# Fitting a helical minibinder to Yatapoxvirus 14L

This site on the Yatapoxvirus 14L protein mixes aromatic and aliphatic side chains with charged ones, mostly on strands and loops. A binder must cover the oily surfaces while leaving nearby polar groups either a partner or access to water. Here an 83-residue helical minibinder faces that problem.

Target sequence: MKTQIIILLLIYFVQDSKNECVKTRSVNIHVPVKETSKVVLECRGDSYFRHFSYVYWIIGKNKTVDQLPPNSGYRERIYLFKKPHRCENRPRADLILTNITDEMRNEKLTCVLIDPKDPLKESVILSKIWNCVYKI

Starting binder: DLEKLLKEIMEKYGGEMSPDERLLYMFAYMIALYAKGKFSEDDKKEFIEAYEAMKKHFEGKLSPAIRRLLEELEKVVREIEAQ

The two are predicted to dock like this:
């Protein structure tokens, strides 16, 4: 009876010690359902590179938010979100839009996950998302 | 603590940095950890991979400052590989 408990504990420890991390990489954008006067697009990355991974936003073809004038209506907020996790990093960058114009609603907005591998990208165009919702 | 400080700095000032400046800042932070003997084996592997990616990224953008930085990073990589 004690031997069976010891064997179960050894199996549990062996299985736990052999749980190697899954090498996942992804990038996702959350767009709010409804336009308001201030809109926040949340970009969340996932990378098995625990330190050298982050996300950032591109406006249009190739402009980063830091390359835009201060009154562009775009602002970026970076979170090096660091939960204690032995396998991954989950960076976050918010794209904050104020004084939203039709140009901004029709602009291509891209979030990029950067780590030592090839970049991953996700893109949205707000007018395509919000116009679809309102027609229903 | 050092990861917390990096997080606070990047959250406060990261929106004013270009993506390339954020990358260079992260390397400076990791060199400081290395100099204090705070690299795990996983940190060593990640640092080498990140160094190779950085070299490729800046291949067409070398300035004297970036070249000098790459030379210092290569020394750290060689020290890690000799362990």
């Amino acid at each position: 009876m004690k031997t069976q408990i010891i064997i179960l504990l050894l199996i549990y420890f062996v299985q736990d010690s052999k749980n190697e991390c899954v090498k996942t990489r992804s990038v996702n954008i959350h767009v709010p359902v409804k336009e308001t006067s201030k809109v926040v697009l949340e970009c969340r990355g996932d990378s098995y590179f625990r330190h050298f991974s982050y996300v950032y936003w591109i406006i249009g073809k190739n402009k980063t938010v830091d390359q835009l004038p201060p009154n562009s209506g775009y602002r970026e907020r970076i979170y090096l979100f660091k939960k204690p996790h032995r396998c991954e990093n989950r960076p976050r960058a918010d794209l904050i839009l104020t004084n939203i114009t039709d140009e901004m609603r029709n602009e291509k907005l891209t979030c990029v996950l950067i780590d030592p591998k090839d970049p991953l990208k996700e893109s949205v165009i707000l007018s395509k998302i919000w116009n679809c919702v309102y027609k229903i | 603590d050092l990861e917390k400080l990096l997080k606070e700095i990047m959250e406060k000032y990261g929106g004013e940095m270009s993506p390339d400046e954020r990358l260079l800042y992260m390397f400076a932070y990791m060199i400081a950890l290395y100099a204090k003997g705070k690299f795990s084996e996983d940190d060593k592997k990640e640092f080498i991979e990140a160094y190779e990616a950085m070299k490729k990224h800046f291949e067409g953008k070398l300035s004297p400052a970036i070249r000098r930085l790459l030379e210092e990073l290569e020394k750290v990589v060689r020290e890690i590989e000799a362990q």

All structures and binding effects described here are computed, and none of these binders has been made or assayed. Each variant is compared with the parent sequence, meaning the best design up to that point.

## 1. L6Y/R22L

Binder L6, in helix 1, has no steady contact with the target, while R22, in helix 2, forms a salt bridge with target E76 and rests against I78. With both swaps, predicted binding is reduced, and the binder cannot be placed reliably. Leucine cannot keep the salt bridge, a plausible cause, although L6Y may contribute.

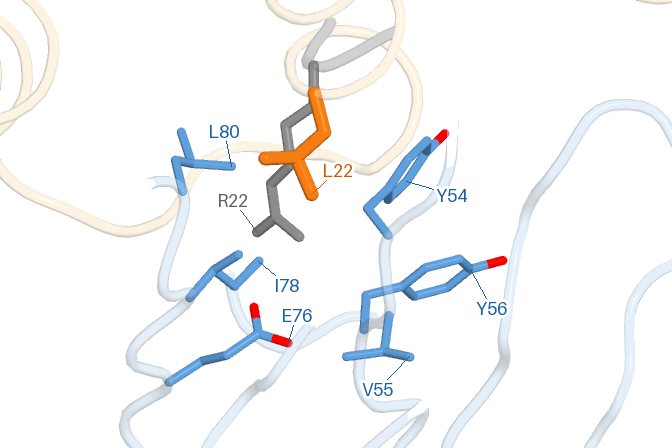
Binder swap R22L, with the old side chain gray, the new one orange, and target residues including E76 and I78 blue. In every panel, a dashed line is a polar contact in that particular model; a bond that most other predictions lack is treated as absent in the text.

## 2. M17P/M26Q

The binder's loop residue M17 grazes target D66, and M26 in helix 2 lies against target F52 and Y54. Predicted binding is essentially unchanged, so the parent sequence stays. P17 meets target I78, while Q26 contacts H51 and F52 and hydrogen-bonds to the H51 backbone. Binder R22 also adds contacts with target Y54 and V55. These gains may offset the loss of methionine's packing.

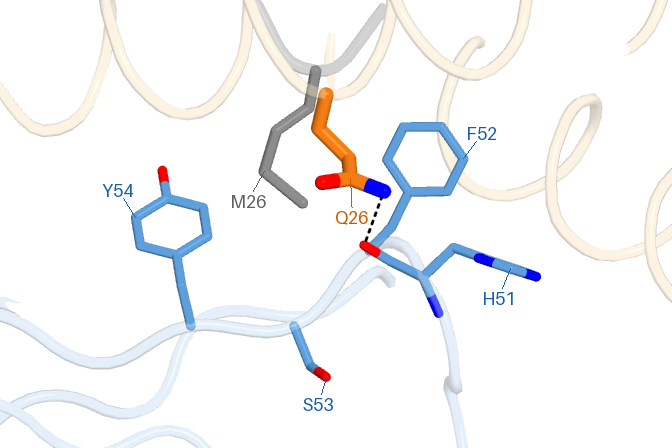
Binder swap M26Q beside target H51, F52, S53 and Y54.

## 3. G15D

Binder G15, in helix 1, only brushes target D66, E76 and I78. Aspartate here reduces predicted binding and leaves no dependable pose. In this background, an added negative charge may sit poorly near the two acidic target residues.

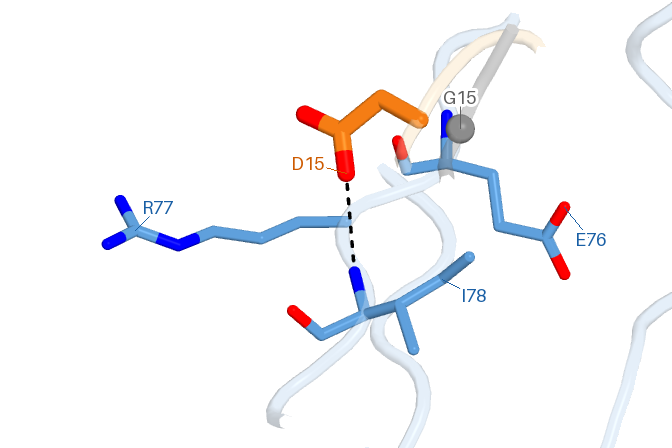
Binder swap G15D near target E76, R77 and I78.

## 4. R22S

This swap changes only binder R22, the partner of target E76 and I78. Predicted binding is reduced, and the binder's placement becomes uncertain. Serine is short and neutral, which suggests that arginine's reach, its charge or both help hold the complex together.

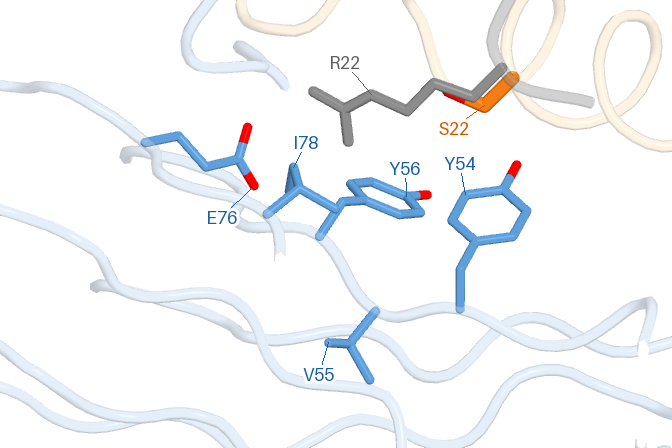
Binder swap R22S near target E76 and I78, with the variant laid onto the parent sequence's pose.

## 5. M10K/K75P

Binder M10 in helix 1 leans on target L80, whereas K75 in helix 4 has no regular target partner. The pair reduces predicted binding, and no convincing complex emerges. Lysine brings a charge to a hydrophobic contact and proline tends to break helices, so either swap could be responsible.

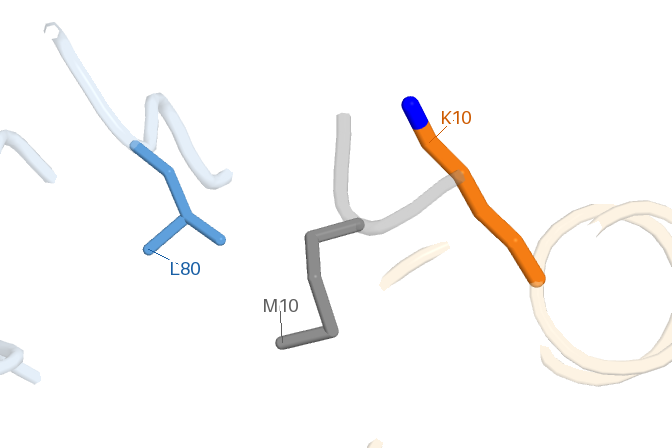
Binder swap M10K beside target L80, with the variant superposed on the parent sequence's pose.

## 6. K7A/G14M

In binder helix 1, K7 lies against target L80 and G14 just reaches I78. Predicted binding is reduced, with no trustworthy pose to inspect. Alanine may give up the packing supplied by lysine's long carbon chain, or methionine may be too large for the space at position 14.

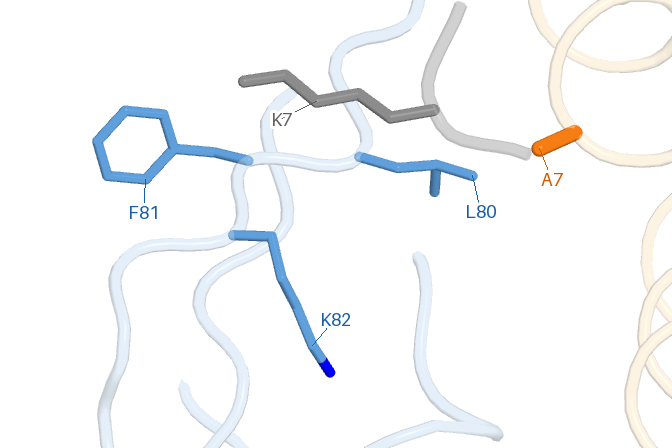
Binder swap K7A near target L80, F81 and K82, with the variant laid onto the parent sequence's pose.

## 7. E49L/A53F

In binder helix 3, E49 touches target F49 and forms a salt bridge with K117, while A53 touches P116. Predicted binding is improved, and both swaps enter the parent sequence.

L49 keeps the contact with target F49 without the salt bridge, and F53 spans target F52, I114 and P116. The pose shifts, bringing binder L23 onto target F52 as binder F27 leaves it. Broader hydrophobic coverage probably helps, though the two swaps' shares are unknown.

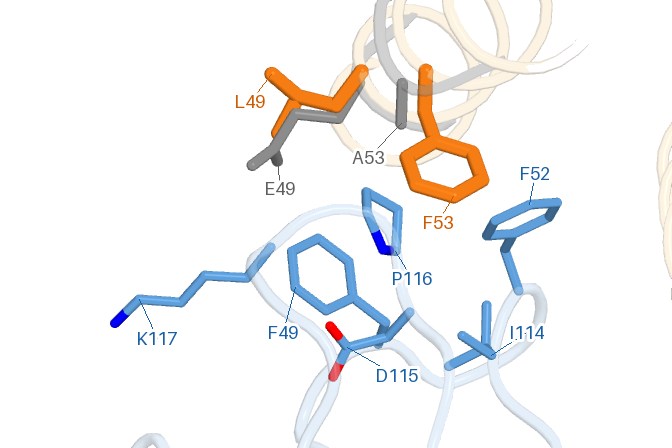
Binder swaps E49L/A53F among target F49, F52, I114, P116 and K117.

## 8. M10L/G15D

Binder M10 now rests on target L80 and F81, and G15 skims E76. Together, the swaps greatly improve predicted binding, and both are carried forward.

L10 retains both hydrophobic partners. D15 contacts target E76 and R77, forms a salt bridge with R77, and hydrogen-bonds to the I78 backbone. Yet G15D alone reduces predicted binding in variant 3. The shifted pose, the accompanying leucine or both may let aspartate find its partners here: a swap's value can depend on its background.

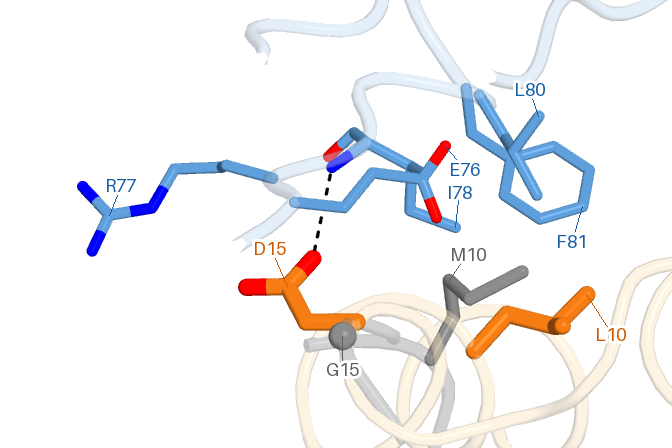
Binder swaps M10L/G15D along target E76, R77, I78, L80 and F81.

## 9. M26Q/K36E

Binder M26 covers target F52, S53 and Y54, while K36, also in helix 2, makes no lasting contact. Predicted binding is reduced. Q26 keeps only F52, and binder P19 loses its packing against target Y54. The backbone hydrogen bond that glutamine makes in variant 2 is absent, perhaps leaving the lost packing uncompensated. An effect of K36E cannot be excluded.

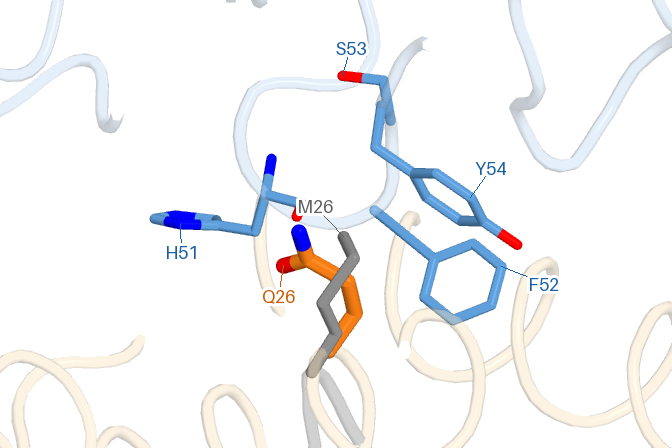
Binder swap M26Q facing target H51, F52, S53 and Y54.

## 10. G14A

Binder G14 has only a glancing contact with target I78. Adding a methyl group improves predicted binding, and the swap is kept. A14 now sits against I78, while binder M26 gains target L80 and binder E46 gains target R50. Alanine probably fills a small gap and steadies the helix, in a spot where the methionine of variant 6 may not fit.

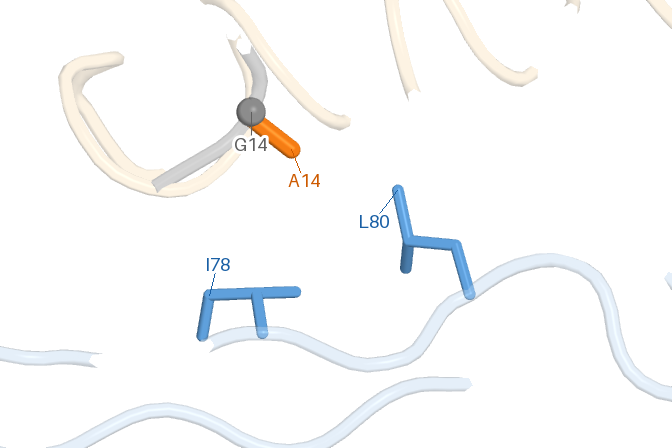
Binder swap G14A next to target I78 and L80.

## 11. S40D

Binder S40 lies in a loop at the edge of target R50's reach. With aspartate, predicted binding is about unchanged, and the swap is not retained. D40 forms a salt bridge with R50, but binder E46 stops packing against that same arginine. One interaction may simply be traded for another.

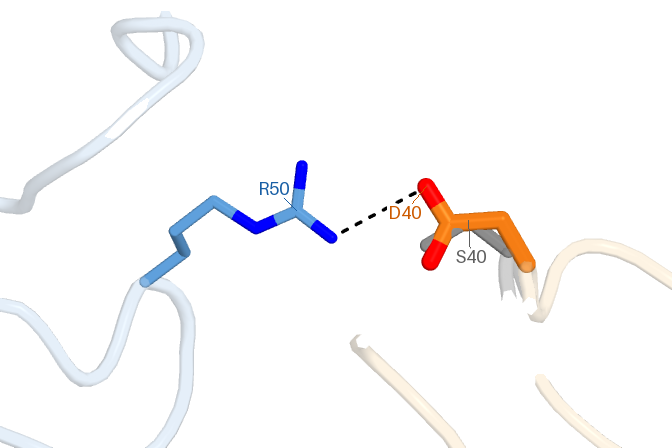
Binder swap S40D beside target R50.

## 12. A50F/M54L

Binder A50 and M54, both in helix 3, touch target F52. Replacing them reduces predicted binding. F50 reaches target F52 and P116, but L54 has no steady partner, and packing against target F49, R50 and L80 is lost at other binder positions. The ring may wedge the surfaces apart, or methionine's flexible reach may be missed.

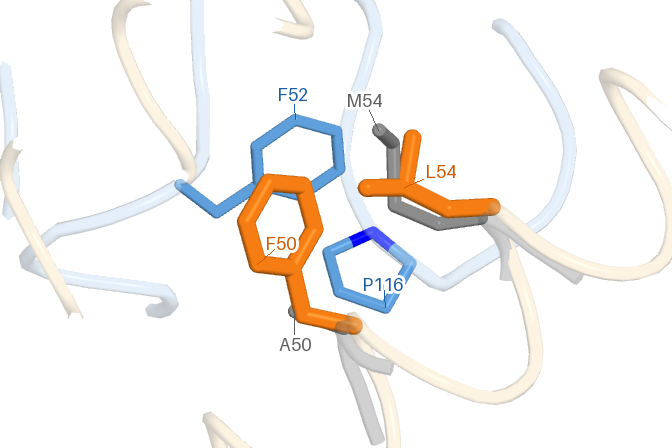
Binder swaps A50F/M54L near target F52 and P116.

## 13. L73G

Binder L73, in helix 4, has no consistent contact with the target. Predicted binding is improved with glycine, which joins the parent sequence. G73 has no steady partner either, and some packing elsewhere is lost, so the contacts do not explain this result.

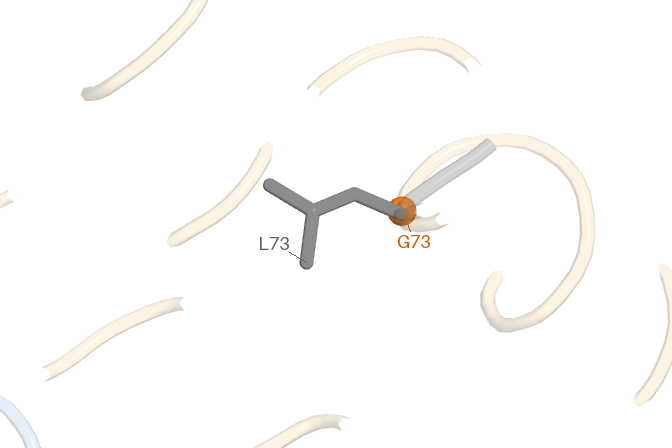
Binder swap L73G, with no target residue close enough to draw.

## 14. L23R

Binder L23, in helix 2, nestles among target F52, Y54 and I114. Arginine greatly reduces predicted binding. R23 touches only Y54, to which it also hydrogen-bonds. Binder F27 and M30, both on target F52 in the parent sequence, come off it, and binder F53 loses target I114. A charge in this hydrophobic cluster appears to cost far more than the hydrogen bond returns.

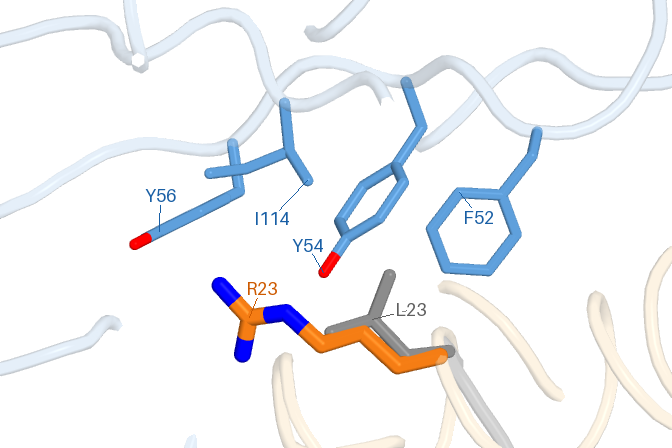
Binder swap L23R among target F52, Y54, Y56 and I114.

## 15. R22H/D43L

Binder R22 pairs with target E76 and lies along Y54 and I78. Binder D43, in helix 3, forms a salt bridge with target R50 and a hydrogen bond with H51. Predicted binding is sharply reduced. The pose shifts, leaving H22 against target L80 and L43 against the target's L10. Removing both charged anchors probably lets the binder slip, though their separate effects are unresolved.

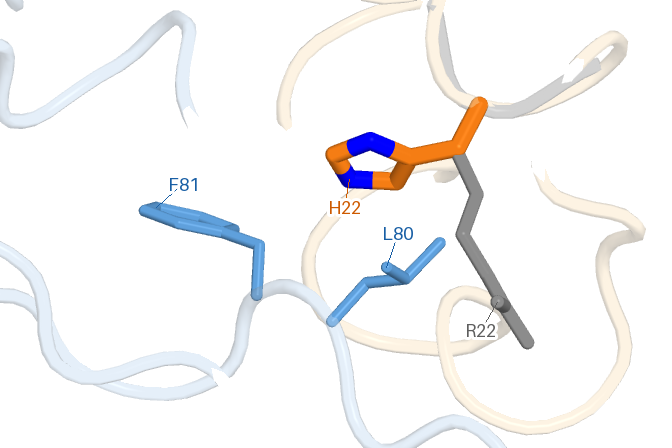
Binder swap R22H near target L80 and F81, with the old binder laid onto the new pose.

## 16. L10K/D15G

Binder L10 contacts target L80 and F81, while D15 rests on R77 and hydrogen-bonds to the I78 backbone. Predicted binding is reduced by a wide margin. K10 retains only F81, G15 merely grazes E76 and I78, and binder K7, E11 and A14 all lose packing. Helix 1 seems to loosen, through either swap or both.

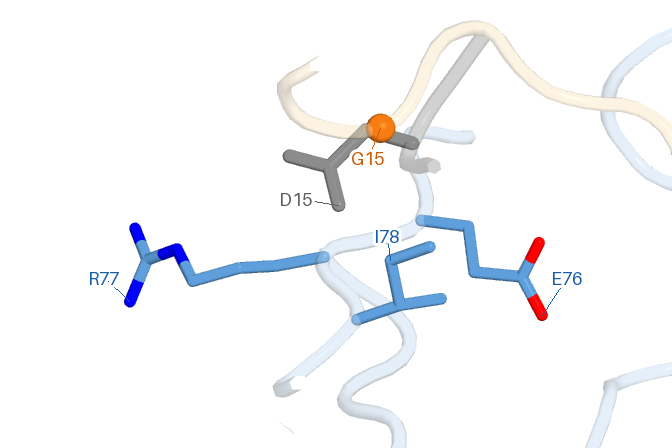
Binder swap D15G beside target E76, R77 and I78.

## What this target wants from a binder

The best design is variant 13, which carries M10L/G14A/G15D/E49L/A53F/L73G. Its predicted binding is greatly improved over the start, and its interface is modelled with confidence.

Final binder: DLEKLLKEILEKYADEMSPDERLLYMFAYMIALYAKGKFSEDDKKEFILAYEFMKKHFEGKLSPAIRRLLEEGEKVVREIEAQ

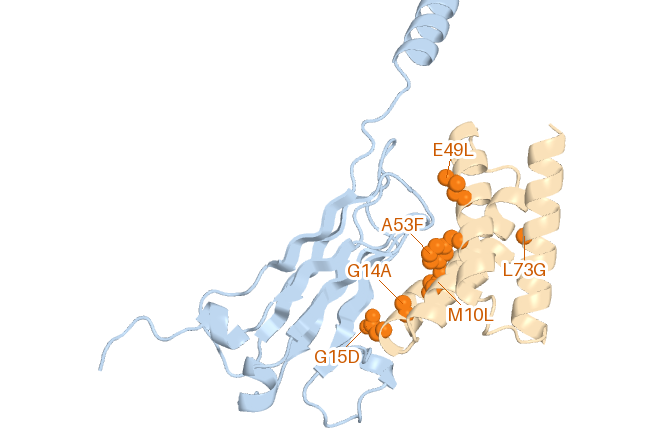
The final complex, with the target pale blue, the binder pale orange, and side chains that differ from the start shown as orange spheres.

The predictions favor a hydrophobic cluster around target F52, built from binder L23, M26, F27, M30, A50, F53 and M54, with L49 covering target F49 and P116. Along target I78, L80 and F81, they favor a small alanine at binder position 14 and an uncharged, hydrophobic side chain at 10.

Polar anchors complete the favored interface. Binder R22 reaches target E76, binder D43 engages target R50 and H51, and, in a suitable background, binder D15 hydrogen-bonds to the target's I78 backbone. Binder P19 and E46 also make hydrogen bonds, although no variant tests them.

The predictions disfavor arginine at binder position 23 and losing the arginine at 22. With less certainty, because these swaps come in pairs, they also disfavor lysine at 10, bulky residues at 14 or 50, and leucine at 43. A new hydrogen bond or salt bridge brings no predicted benefit in several variants where existing packing is given up with it.